Designing a nanobody against an ASCH domain protein

A binder at this site had to cover a surface on which charged helical side chains lay among leucines, with loops nearby offering a histidine, a methionine and a phenylalanine. Burying nonpolar groups is generally favorable, but burying polar ones costs them their water unless the binder supplies a partner. The target was an ASCH domain-containing protein from Alphaproteobacteria, possibly a single domain of it, and the binder was a nanobody. All complexes described here were modeled, so every binding outcome is a prediction and none is a measurement.

Target sequence: MRQPTTLARLYAWHRAALAGKAVPIHEGEPECGWFKTRMVKGGPFVPASISVKREVDENGELAGDERIVCEVNGERCDPAKAWLSICKNPISRVEYLDLQDLQRRHPEMAATHAPIRLRAGQIRP

Starting nanobody: QVQLQESGGGLVQAGGSLRLSCAVSGIIFSLYFMYWYRQAPGKQRELVAIISLTDNTWYADSAKGRFTISRDNTKNTVYLQMDNLKPEDTAVYYCNASRGTGEYWGQGTQVTVSS

The predicted pose of the binder on its target:
Amino acid sequence: MRQPTTLARLYAWHRAALAGKAVPIHEGEPECGWFKTRMVKGGPFVPASISVKREVDENGELAGDERIVCEVNGERCDPAKAWLSICKNPISRVEYLDLQDLQRRHPEMAATHAPIRLRAGQIRP
Amino acid sequence: QVQLQESGGGLVQAGGSLRLSCAVSGIIFSLYFMYWYRQAPGKQRELVAIISLTDNTWYADSAKGRFTISRDNTKNTVYLQMDNLKPEDTAVYYCNASRGTGEYWGQGTQVTVSS
Repeated sequence: MRQPTTLARLYAWHRAALAGKAVPIHEGEPECGWFKTRMVKGGPFVPASISVKREVDENGELAGDERIVCEVNGERCDPAKAWLSICKNPISRVEYLDLQDLQRRHPEMAATHAPIRLRAGQIRP
Repeated sequence: QVQLQESGGGLVQAGGSLRLSCAVSGIIFSLYFMYWYRQAPGKQRELVAIISLTDNTWYADSAKGRFTISRDNTKNTVYLQMDNLKPEDTAVYYCNASRGTGEYWGQGTQVTVSS
């Protein structure tokens, strides 16, 4: 029977990055946090997050595996592929929620974020 | 009572610059998204720029690269720096404060750009 990973441990990298400390960045090893990124050159910042989904039973123990979940601009993404792009701009949870609120208030902003695949592809004009 | 008061409008030659200000009282300014809209005669009011609580910005295509929105929470004021002005920028400019479903409007300031 396993205990869920604590939030403190999951977000330790993020807290260090926000504090301005040197943090490890390894390709394919995403870290939990809140971020912002640009989908296109010259475009607005969009919110991004890496978190862990888990279910717990009545005893507070894991009822399955913990899964890494990545969202960029409201879309589910491969966390390993998105990592090197989004890790450049860690932001507070407050700013992340603020960016989400901005996008919800102004759906026309989604029309100005021409979709780019978040895989190792080229950014097209 | 809530008050939004725009200033800094006027007449300017094409290619010139203006800085609009909107002073806000009667609300907790730092909790509001701030907006600039404009309306030319006979046209619908259009959104020009947005600044969020954490200084994230957005600009309409017509303003991008020429206009800069900023805010000063210590002075309860939002600004619109307008550079390289064109005659098509001629309009009444309005500031707007928004939180949740509530919003407040200023009375507007006239900007006229001569060719």

Residues are numbered sequentially along each chain, without an antibody numbering scheme. In the starting model, the nanobody's CDR2 lay against the target helix bearing E95, D98, L99 and L102, while CDR1 and CDR3 reached the target's R105, and CDR1 and CDR2 met its H106. Each variant was compared with the baseline, the best design up to that point.

1. The edit was S to Y at position 52, in CDR2, where the serine formed a hydrogen bond with the target's D98. It was predicted to destabilize the complex severely. No reliable binding geometry emerged, so new contacts could not be assigned. Tyrosine keeps a hydroxyl but carries it far from the backbone, and the ring probably could not fit where serine had.

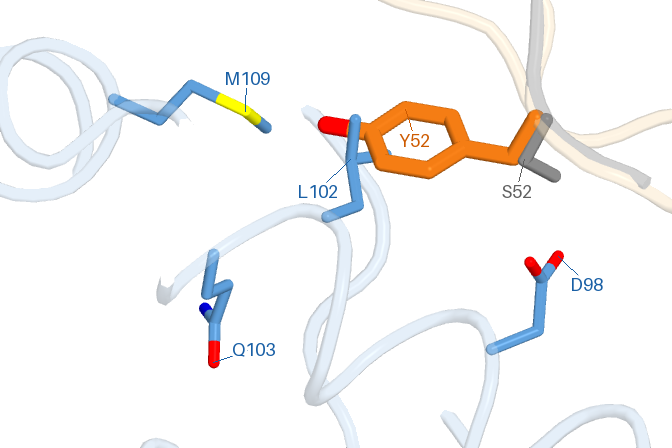
S to Y at position 52, overlaid on the earlier pose near target D98, L102, Q103 and M109, with the old side chain gray, the new one orange and target residues blue. Each close-up shows one of several predicted models, with close polar atoms joined by dashes; the description keeps to bonds found in a majority of the models.

2. Next came L to Q at position 53, in CDR2. The leucine rested against the target's D98 and hydrogen-bonded to it through its backbone. The prediction was strongly deleterious, and the variant could not be placed on the target with confidence. Glutamine could in principle make the same backbone bond, which suggests that leucine's shape or nonpolar character mattered.

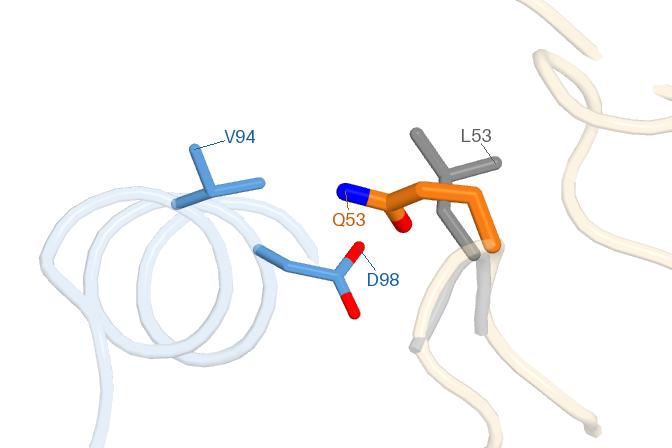
L to Q at position 53, overlaid on the earlier pose beside target V94 and D98.

3. This variant carried N to Q at position 56, a CDR2 residue that hydrogen-bonded to the target's E95 and touched its L99. A large destabilization was predicted, with no dependable model of the complex. The amide was retained, but an extra methylene may have pushed it out of register with E95.

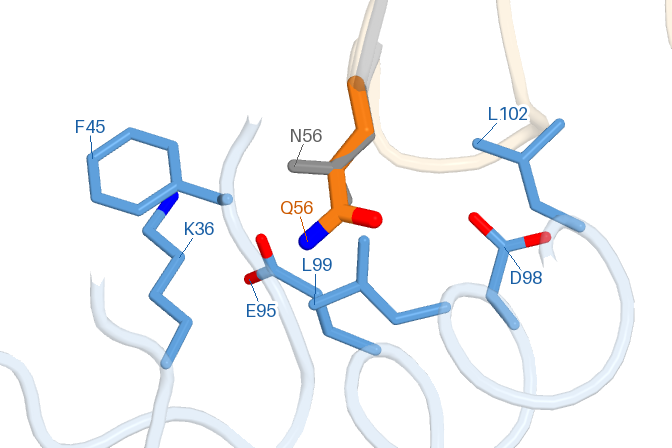
N to Q at position 56, overlaid on the earlier pose among target K36, F45, E95 and L99.

4. In CDR1, the edit was F to N at position 33, whose ring lay against the target's D101, L102 and R105. This was predicted to be highly deleterious, and the binding mode became uncertain. A small amide was probably a poor substitute for a ring that covered the leucine and the flanks of its charged neighbors.

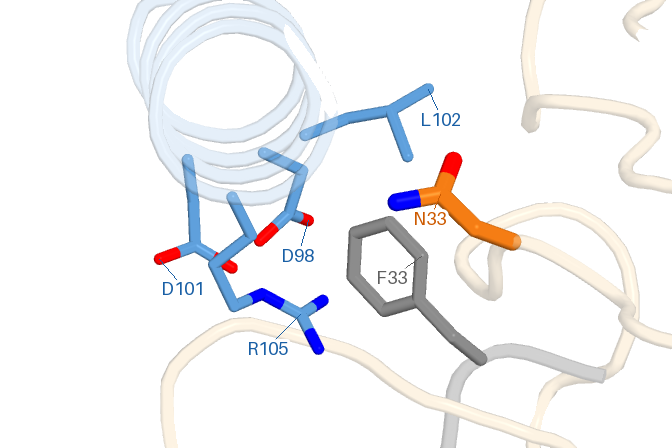
F to N at position 33, with target D101, L102 and R105.

5. The edit S to Q at position 98 altered the nanobody's CDR3, where the serine hydrogen-bonded to the target's R105. The complex was predicted to be much less stable, and no trustworthy arrangement was found. Glutamine can also accept a hydrogen bond, so its greater length was the more likely difficulty.

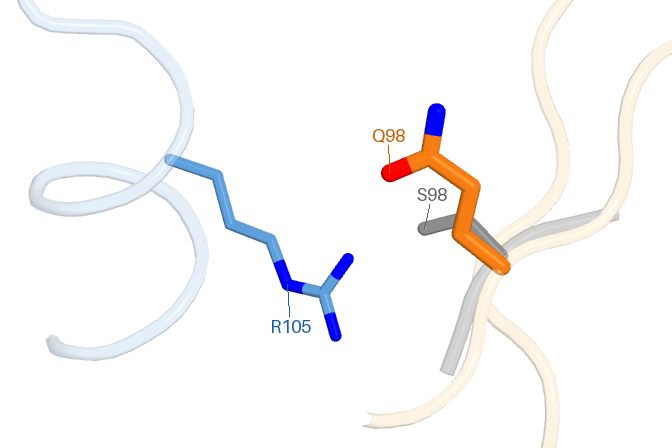
S to Q at nanobody position 98, overlaid on the earlier pose beside target R105.

6. Back in CDR2, the edit was T to W at position 54. The threonine touched the target's E95 and D98, bonding to D98 through both its side chain and its backbone. Tryptophan was predicted to destabilize the complex greatly. With no credible pose to inspect, the cause remained open, though the broad indole may have been hard to seat against the helix.

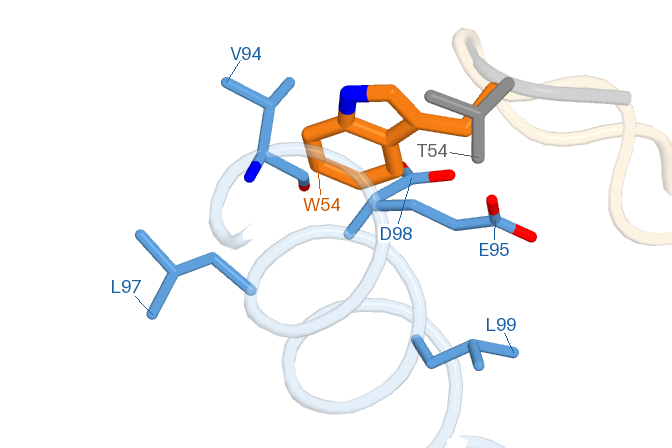
T to W at position 54, overlaid on the earlier pose near target V94, E95 and D98.

7. The edit N to G at position 56 removed the side chain that met the target's E95 and L99. Its predicted effect was severely deleterious, and the model settled on no convincing placement. Glycine offered nothing to replace those contacts and may also have loosened the loop.

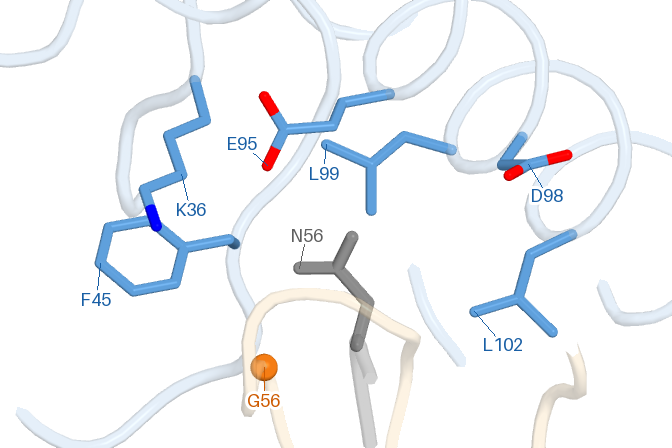
N to G at position 56, with target K36, F45, E95 and L99.

8. The same asparagine, partner to the target's E95 and L99, was changed by the edit N to Y at position 56. This was predicted to stabilize the complex, and the variant became the baseline. Tyrosine kept both the hydrogen bond to E95 and the contact with L99, while reaching the target's K36 and F45. The nanobody moved, and its Y35 gained a hydrogen bond to the target's R105. A rigid ring with a polar tip apparently suited this mixed patch, providing coverage that neither glutamine nor glycine could.

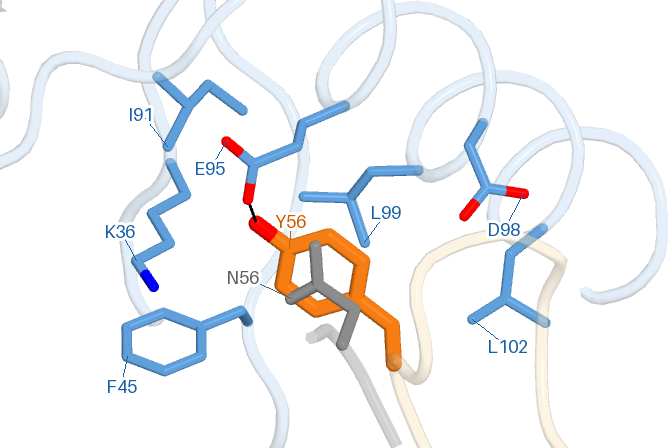
N to Y at position 56, among target K36, F45, I91, E95 and L99.

9. With Y56 in place, the edit was S to D at position 98, replacing the nanobody's hydrogen-bond partner for the target's R105. It was predicted to be about neutral and was not kept. The aspartate formed a salt bridge and a backbone hydrogen bond with R105. However, as the binder readjusted, its Y35 lost the bond to R105 and its I50 lost contact with the target's L102. These losses, along with the cost of desolvating a charge, plausibly canceled the gain.

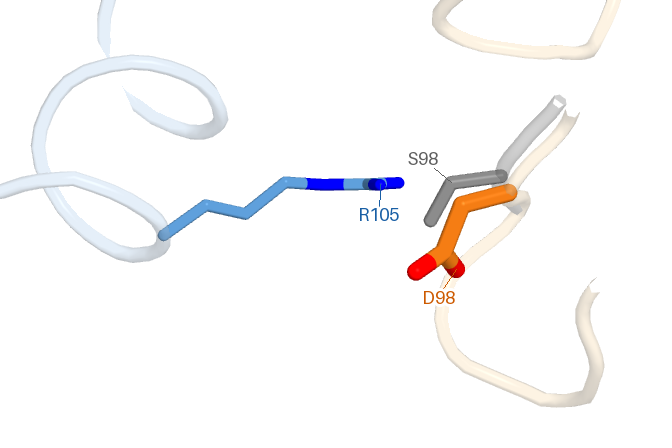
S to D at nanobody position 98, beside target R105.

10. The edit F to R at position 33 replaced the ring lying across the target's D101, L102 and R105. The predicted result was a large destabilization. Arginine made salt bridges with the target's D98 and D101, bonded to the D98 backbone and still touched L102. Yet in the altered pose the nanobody's S52 and L53 lost their hydrogen bonds to D98, and its Y35 lost the one to R105. The new charge pairs seem to have come at the expense of a more valuable network.

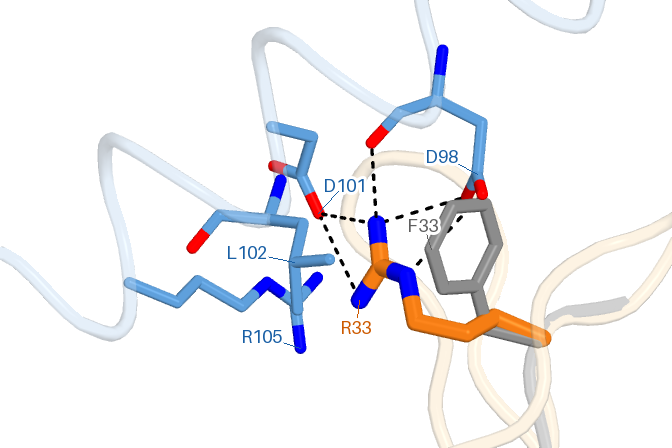
F to R at position 33, with the old binder overlaid on the new pose near target D98, D101, L102 and R105.

11. Another CDR3 variant carried S to F at position 98, where the serine bonded to the target's R105. Phenylalanine was predicted to be very deleterious and left the binding geometry unresolved. Taken with the glutamine and aspartate variants, this suggested that the position needed a short polar side chain.

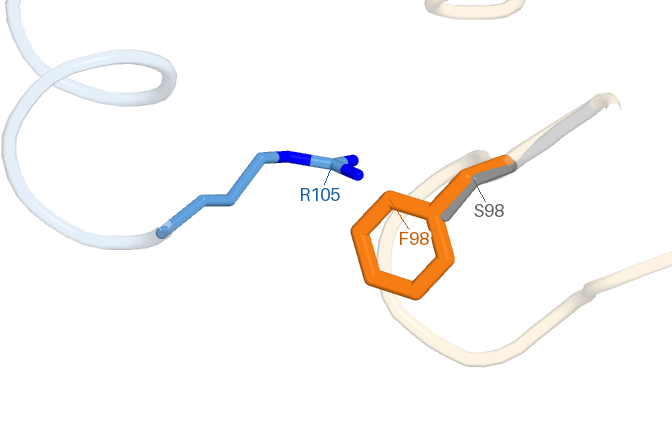
S to F at nanobody position 98, overlaid on the earlier pose beside target R105.

12. The edit T to Y at position 54 replaced the threonine that touched the target's E95 and hydrogen-bonded to its D98. The prediction was beneficial, and the baseline now carried both Y54 and Y56. Tyrosine gave up the side-chain bond to D98 but retained the backbone bond, lying along the target's V94, E95 and D98. In the adjusted pose the nanobody's Y56 gained a hydrogen bond to the target's K36, while its Y35 lost hold of the target's H106. Wider coverage of the helix may have outweighed the losses. Size alone could not explain it, since tryptophan had fared badly, albeit in a design that still had N56.

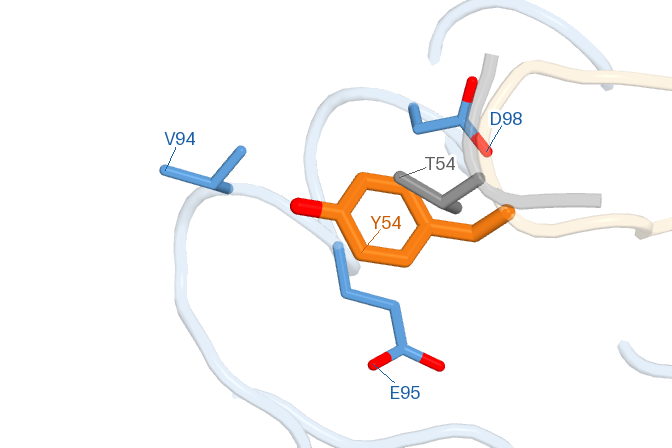
T to Y at position 54, beside target V94, E95 and D98.

13. The edit F to G at position 33 removed the side chain covering the target's D101, L102 and R105. It was predicted to destabilize the complex. Glycine made no lasting contact, and the binder moved: its L53 no longer rested against the target's D98, its Y56 lost the bond to K36, and its S98 lost the bond to R105. The ring probably helped orient the whole interface. The penalty was milder than for asparagine or arginine, though each was judged against a different baseline.

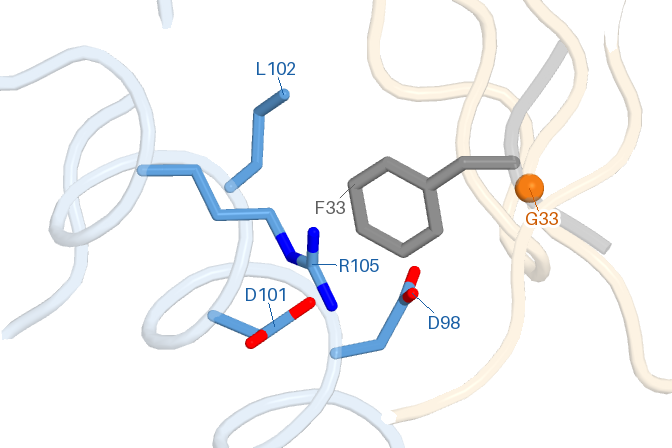
F to G at position 33, with target D98, D101, L102 and R105.

14. This variant introduced T to R at position 57, a CDR2 residue that only grazed the target's P44 and L102. A strongly deleterious effect was predicted. In the changed pose the arginine lay close to the target's R117, and the nanobody's Y56 lost its bond to the target's K36. Repulsion between the positive charges was a likely contributor.

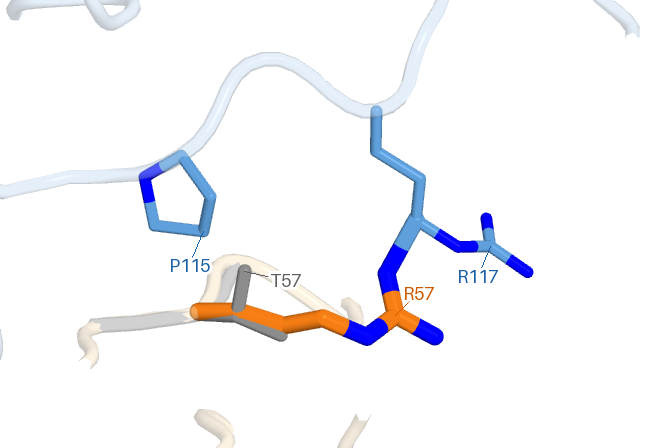
T to R at position 57, with the old binder overlaid on the new pose near target P115 and R117.

15. The edit S to N at position 52 changed the serine that bonded to the target's D98. Asparagine was predicted to destabilize the complex sharply, and no well-defined pose was obtained. Since both this modest enlargement and tyrosine were rejected, the position probably had room for little more than serine.

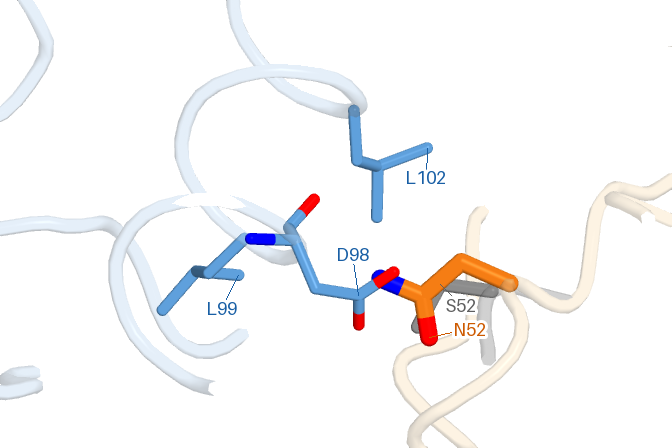
S to N at position 52, overlaid on the earlier pose near target D98, L99 and L102.

16. The edit was W to R at position 58, in CDR2, where the indole leaned against the target's M109. It was predicted to stabilize the complex greatly and was carried forward. Arginine lay against the target's P44, L102 and M109 and hydrogen-bonded to the backbone of F45 and M109. As the nanobody resettled, its Y35 regained the target's H106 and its framework L47 met M109, although Y56 lost the bond to K36. The long side chain apparently supplied nonpolar contact while delivering hydrogen-bond donors to backbone carbonyls, a gain that involved no salt bridge.

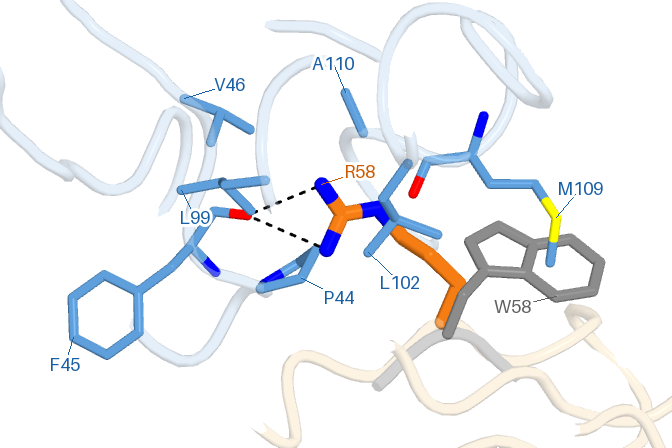
W to R at position 58, among target P44, F45, L102 and M109.

The best design overall combined T to Y at position 54, N to Y at position 56 and W to R at position 58. It was predicted to form a far more stable complex than the starting nanobody, and its interface was modeled with confidence.

Final nanobody: QVQLQESGGGLVQAGGSLRLSCAVSGIIFSLYFMYWYRQAPGKQRELVAIISLYDYTRYADSAKGRFTISRDNTKNTVYLQMDNLKPEDTAVYYCNASRGTGEYWGQGTQVTVSS

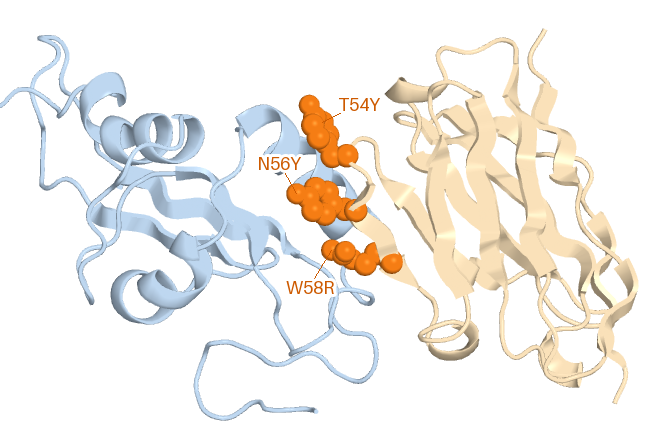
The whole final complex, with the target pale blue, the binder pale orange and the side chains that differ from the start shown as orange spheres.

The predictions favored a binder that preserved the contacts around the target's D98 and R105. For D98, that meant a small hydroxyl at nanobody position 52, leucine at 53, and backbone hydrogen bonds from 53 and 54. For R105, it meant the phenylalanine ring at 33, which also covered the target's D101 and L102, and a short polar residue at 98, either serine or aspartate. The nanobody's Y35, L47, I50 and K64 completed the final interface around the target's L102, R105, H106, M109, T112 and H113, but were never varied.

The predicted gains came from CDR2 side chains with both nonpolar bulk and a polar end: tyrosine at 54 along the target's V94 and E95, tyrosine at 56 spanning its K36, F45, E95 and L99, and arginine at 58 reaching the backbone of its F45 and M109. The models disfavored enlarging position 52, glutamine at 53, tryptophan at 54, glutamine or glycine at 56, long or bulky residues at 98, loss of the ring at 33 even in exchange for salt bridges, and a positive charge at 57 near the target's R117.